A nanobody against a bacterial cupin barrel protein

The starting design is a 115-residue nanobody that sits against strands and loops of a bacterial Cupin 2 conserved barrel domain protein, chiefly through CDR2. However plausible they seem, the structures and binding effects described here are computed, not measured.

Target: MNISSASLFADIPRQLPEELCQTLFENPTVRIERILSKGHYSAENTWYDQEQTEWVILLQGQARLSFMDGDPVELNPGDYLLLPAHCKHRVDWTSADQVSIWLAIHIRD

Starting design: QLQLVESGGGLVQAGGSMRLSCAASRNIDRYTVGWHRQAPGKQRELVAKIQLGRTLYADSVKGRFTISRDNTKNTVYLQMNSLKVEDTAVYYCAARDVKTGEEYWGQGTQVTVSS

Here is the predicted structure of the unmutated complex.
Amino acid sequence: MNISSASLFADIPRQLPEELCQTLFENPTVRIERILSKGHYSAENTWYDQEQTEWVILLQGQARLSFMDGDPVELNPGDYLLLPAHCKHRVDWTSADQVSIWLAIHIRD
Amino acid sequence: QLQLVESGGGLVQAGGSMRLSCAASRNIDRYTVGWHRQAPGKQRELVAKIQLGRTLYADSVKGRFTISRDNTKNTVYLQMNSLKVEDTAVYYCAARDVKTGEEYWGQGTQVTVSS
């Protein structure tokens, strides 16, 4: 009944002790989340390895990702990736002087 | 105050499987929840962590371990397959509030892998 808008750029916490993920929408097939980072990176010898395919776009900030079986990529605002399920990746760095804002869509089979 | 209780540890033969459970006293959506382990004479190390649906693993577990959660039970699981003797350690559940950074730890559960 009431349609309202919201902004991925609003309500950014002043302090981010670690990466902050916030679910924006979820149903049985998809989960859409905002991810905020500021200088966060993956711990040494760790890798993300997720059960679901993830489509992710960087909307603000900068980051570098490394992949176990591929070349690293640097991301600028507007750049996106499709990360298949079990694609092992890590965050090498994110911008330290501004908040990086990501939108991620997780796709369930 | 968040409380964490681990269960599921014990003795298992190499090549076997075991599932650890970490029951939380309340909803865990705002926490990053993880498993750490400490082998005798070694420093505690991160094994896996989960925040909502994002999962991160130590390279040393090489796809043998899977972290998951069941929000209806406020429980996080660590499924450990293809266990090796070097996986022997006390396994701890830990949670960090993503907004405040405050950490909470369980008491630990012993996992022993025999050859």

Numbering is sequential along each chain and follows no antibody scheme. In the binder's CDR2, Gln51 and Leu52 rest on target Cys21, Arg54 meets a cluster of acids, and Thr55 and Tyr57 pair their backbones with target Asp49 and Trp47. Framework Asp59 extends this pairing to target Asn45. Thr32 of CDR1 joins Arg96 and Val98 of CDR3 around target Glu18.

In the first design, R54H leaves the binder's predicted hold on the target looser than at the start. Arg54 forms salt bridges with target Glu19, Glu33 and Glu54. Histidine, shorter and mostly neutral, probably cannot replace them, although the variant has no reliable pose to inspect.

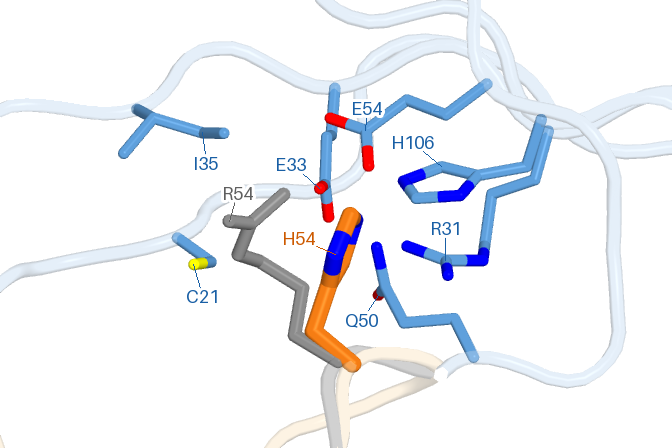
R54H is laid onto the earlier pose, with the old side chain gray, the new one orange, and target residues including Glu33 and Glu54 blue. In every panel, a dashed line is a polar contact in that particular model; the text goes by what most predictions agree on, which may be fewer bonds.

Upon G53L+R54M, the complex is predicted to form less readily. Leucine adds bulk where glycine grazes target Arg31 and Gln50, while methionine removes the charge facing the acids. The binder's placement is uncertain, and the two effects cannot be separated.

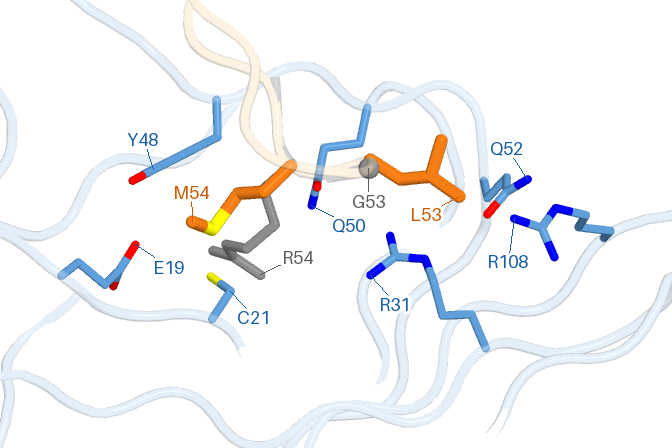
G53L+R54M is overlaid on the earlier pose near target Glu19, Arg31 and Gln50.

Should the starting binder carry L56V, its affinity is expected to fall. Leu56 of CDR2 lies against target Thr46 and Tyr48. The shorter valine may cover less of this surface, but no dependable pose confirms it.

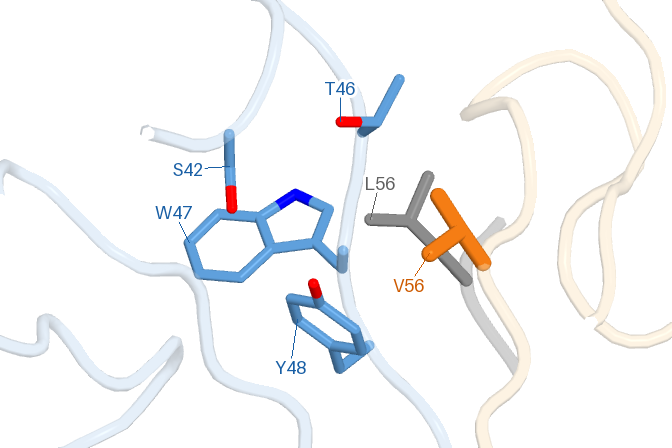
L56V is shown beside target Thr46, Trp47 and Tyr48.

T55W loosens the modelled hold relative to the start. Besides pairing backbones with target Asp49, Thr55 hydrogen bonds to that residue's backbone through its hydroxyl. A bulky indole may fit poorly at this spot, though its position is unresolved.

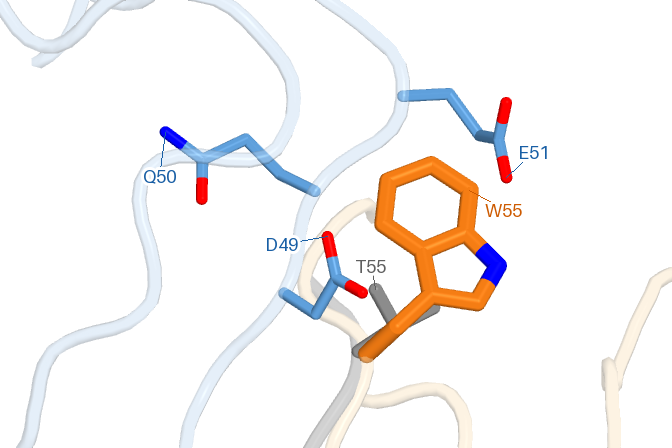
T55W appears with target Asp49, Gln50 and Glu51.

Upon G53E, the complex is predicted to form far more readily. Where glycine offers almost no contact, the CDR2 glutamate makes salt bridges with target Arg31 and Arg108 and a hydrogen bond to target Gln52. These apparently outweigh both the like charge of nearby target Glu26 and the loss of some binder Arg54 contacts, including its bridge to target Glu19. The mutation is carried forward.

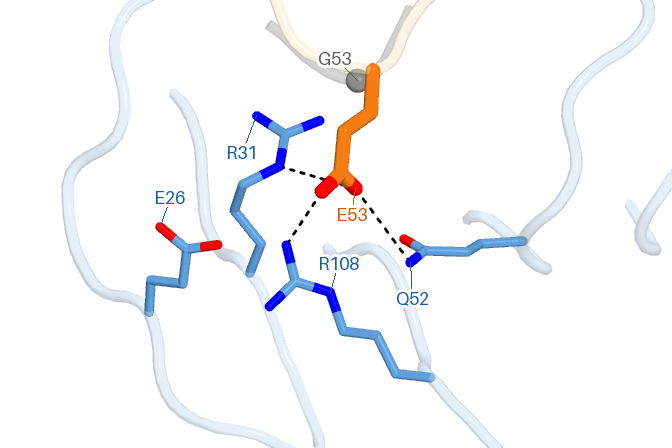
G53E is drawn among target Glu26, Arg31, Gln52 and Arg108.

With T55I added, computed affinity falls below that of the best design so far. Isoleucine keeps the backbone pairing with target Asp49 but lacks the hydroxyl bond, and binder Gln51 loses its hydrogen bond to target Cys21. The likely cost is a polar contact given up with nothing in return.

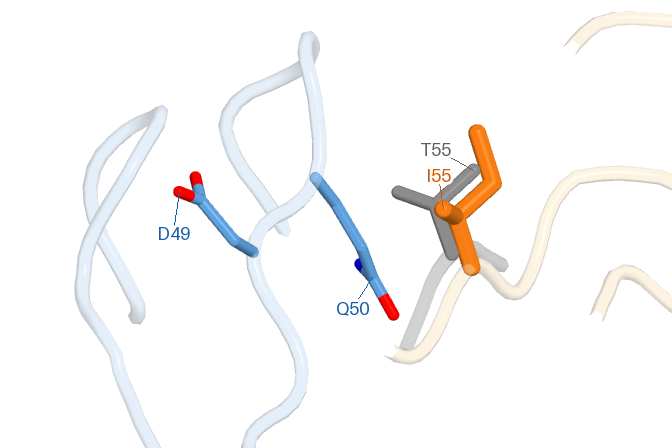
T55I is shown next to target Asp49 and Gln50.

V98P leaves the predicted hold about as it was. In CDR3, proline rests on target Glu18 and Leu20 just as valine does, suggesting that either small nonpolar residue serves. Binder Arg96 gains a salt bridge and Lys99 a packing contact, while Gln51 loses a hydrogen bond. Valine stays.

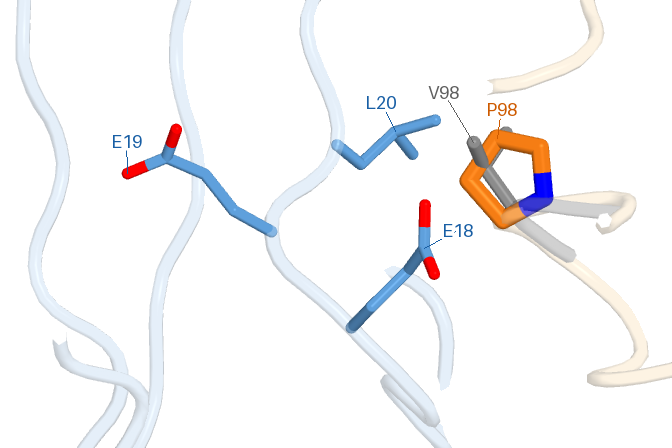
V98P appears alongside target Glu18, Glu19 and Leu20.

Upon R96Y, the modelled complex forms less readily. Both side chains lie against target Glu18, but tyrosine offers that acid no positive charge. Binder Val98 also loses contact with it, and binder Gln51 and Glu53 each lose a hydrogen bond, so the cost may be spread across the interface.

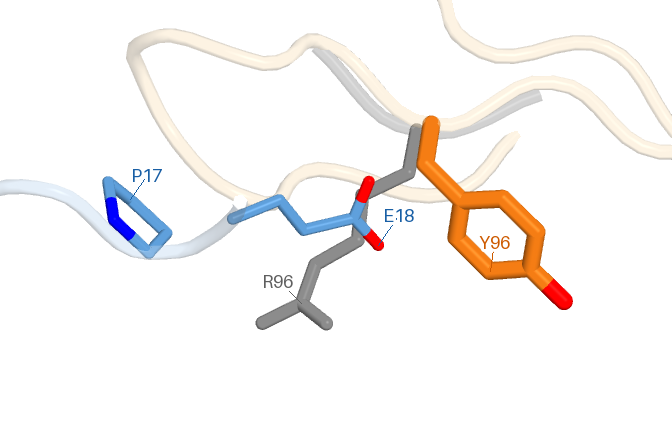
R96Y is drawn with target Pro17 and Glu18.

Should the binder carry K99L, its affinity is expected to rise. The CDR3 lysine only brushes target Gln15 and Pro17, whereas leucine settles against target Leu20. This hydrophobic contact plausibly more than repays the lost hydrogen bond between binder Glu53 and target Gln52. K99L joins G53E in the best design so far.

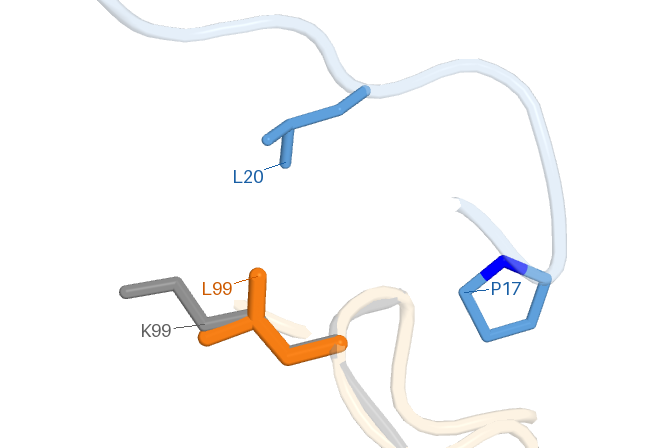
K99L is shown near target Pro17 and Leu20.

T32E leaves the predicted hold much looser. Thr32 of CDR1 hydrogen bonds to target Glu18, and the mutation replaces that bond with two carboxylates close together. Repulsion on top of a lost bond would account for the large penalty.

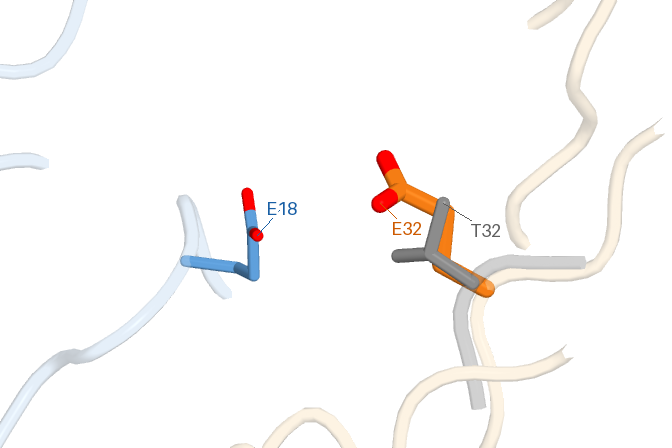
T32E appears beside target Glu18.

Upon D97Y+G101Y, the complex is computed to form far less readily. Within CDR3, residue 97 makes no lasting target contact in either form, while Tyr101 leans on target Pro17, which glycine hardly reaches. Binder Leu99 shifts from target Leu20 to Pro13. The loop may be reshaped, but neither mutation can be singled out.

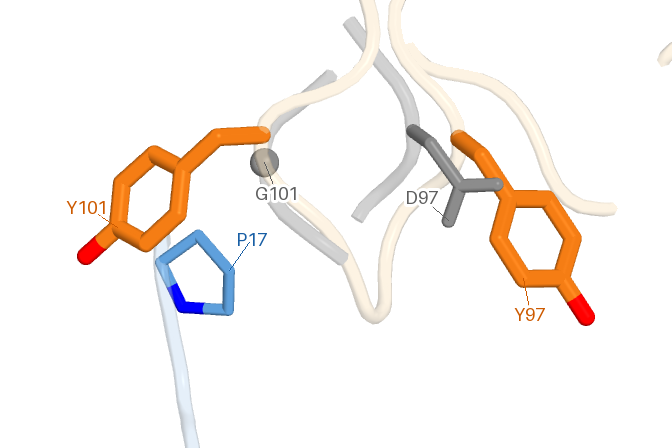
D97Y+G101Y is drawn with target Pro17.

If the binder carries R30Y+T55K, its predicted affinity rises. In CDR1, Arg30 has no steady partner, whereas Tyr30 lies against target Leu20. In CDR2, Lys55 gives up the hydroxyl bond, as isoleucine does, but adds packing and a salt bridge with target Glu51 while keeping the backbone pairing. Either mutation or both may supply the gain, and both are carried forward.

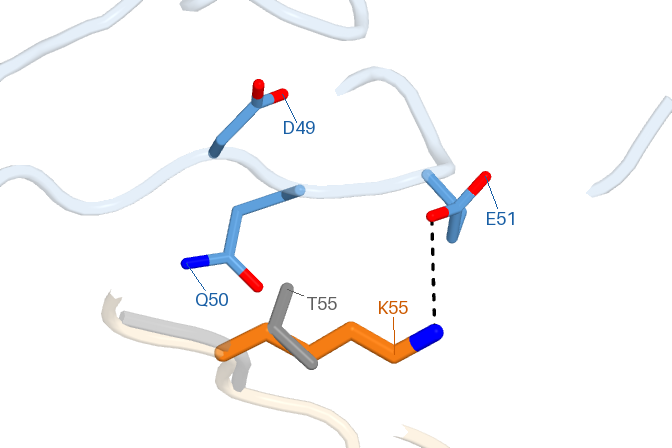
T55K, one mutation of the pair, is shown with target Asp49, Gln50 and Glu51.

R54G loosens the computed hold compared with the best design so far. Arginine here bridges to target Glu33 and Glu54 and lies along Cys21 and Ile35. Glycine merely skims target Tyr48 and Gln50, so the loss probably reflects both charge and packing.

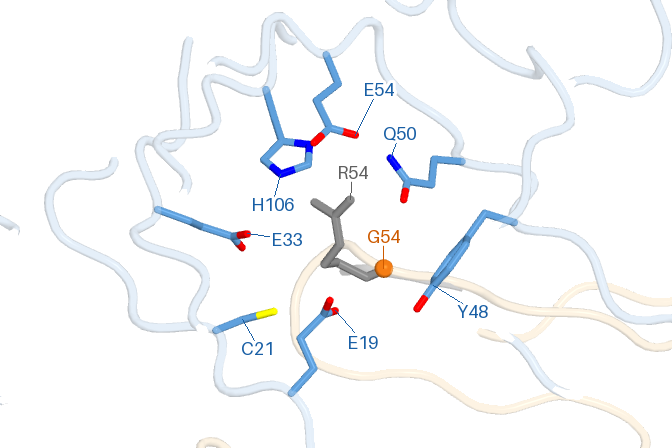
R54G appears among target Cys21, Glu33, Tyr48 and Glu54.

Upon L56V in this later background, the complex is predicted to form about as readily. Leucine touches target Thr46, Trp47 and Tyr48, and valine only Tyr48, while binder Arg54 and Arg96 also lose contacts. The contacts do not explain why this is tolerated here and not at the start, though the retained mutations may cushion it. Leucine stays.

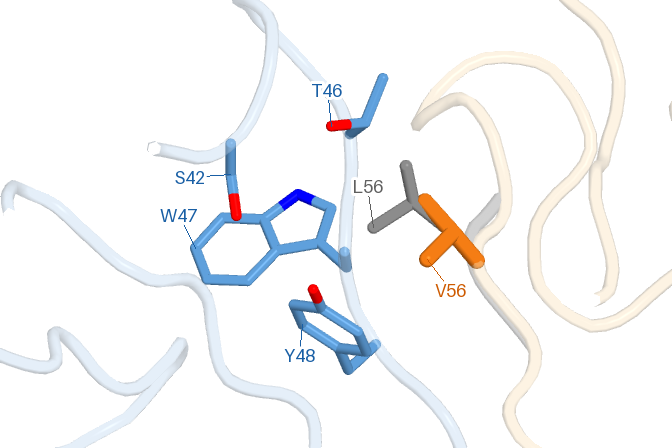
L56V is drawn with target Ser42, Thr46, Trp47 and Tyr48.

Should the binder carry R54V, its affinity is expected to fall sharply. Valine contacts target Cys21 and Tyr48 but forfeits arginine's salt bridges, again suggesting that the site needs a long, positive side chain. Why it fares worse than glycine is not evident from the contacts.

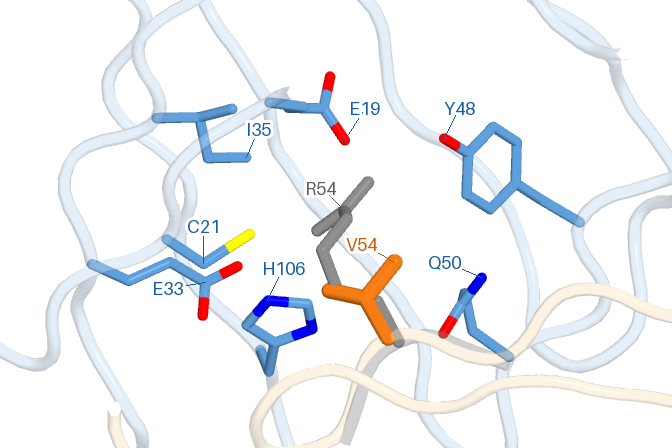
R54V is shown among target Cys21, Glu33, Ile35 and Tyr48.

Y30F+L99D leaves the modelled hold looser. Binder Tyr30 and Leu99 both rest on target Leu20, whereas Phe30 finds no stable contact and Asp99 only grazes target Pro17. Uncovering that leucine is a likely cause, though each mutation's share is unknown.

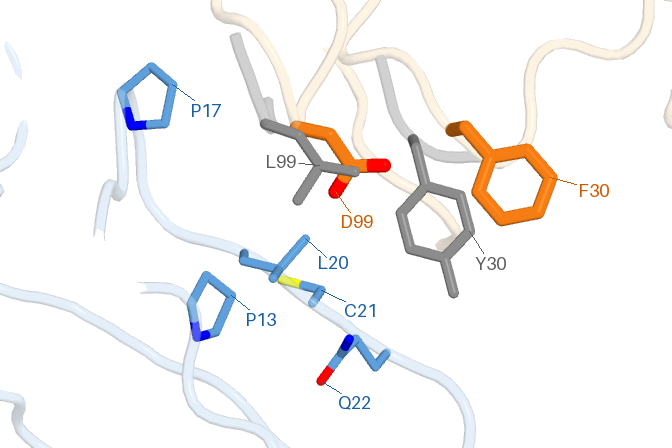
Y30F+L99D appears with target Pro17, Leu20 and Gln22.

The best design overall carries R30Y+G53E+T55K+K99L and is predicted to bind far better than the start, with a confidently modelled interface.

Final design: QLQLVESGGGLVQAGGSMRLSCAASRNIDYYTVGWHRQAPGKQRELVAKIQLERKLYADSVKGRFTISRDNTKNTVYLQMNSLKVEDTAVYYCAARDVLTGEEYWGQGTQVTVSS

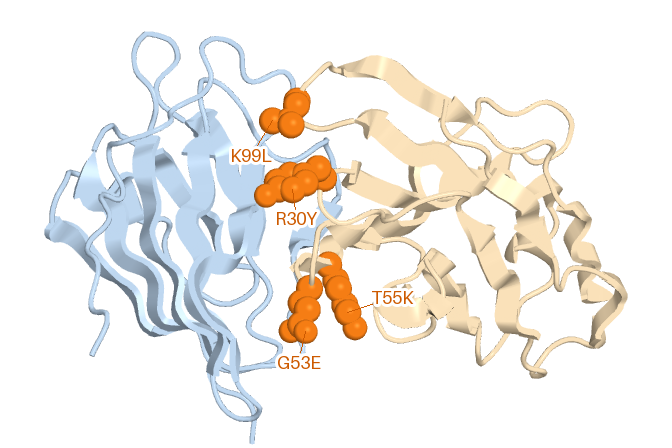
The whole final complex has the target in pale blue, the binder in pale orange, and the side chains changed by R30Y+G53E+T55K+K99L as orange spheres.

Against this target, the predictions favor a CDR2 that matches the charges opposite it: Glu53 for target Arg31 and Arg108, and Arg54 for target Glu33 and Glu54. Binder positions 55, 57 and 59 pair with the target's backbone, and leucine is the safer choice at 56. Target Leu20 appears to reward hydrophobic cover from binder Leu99, with valine or proline at 98. Binder Tyr30, on the same leucine, and Lys55, facing target Glu51, are supported as a pair. Around target Glu18, the binder does best to keep Thr32 and Arg96.

The predictions disfavor replacing binder Arg54, placing an acid at 32, putting isoleucine or tryptophan at 55, introducing tyrosine at 96 or at both 97 and 101, and withdrawing the side chains that cover target Leu20.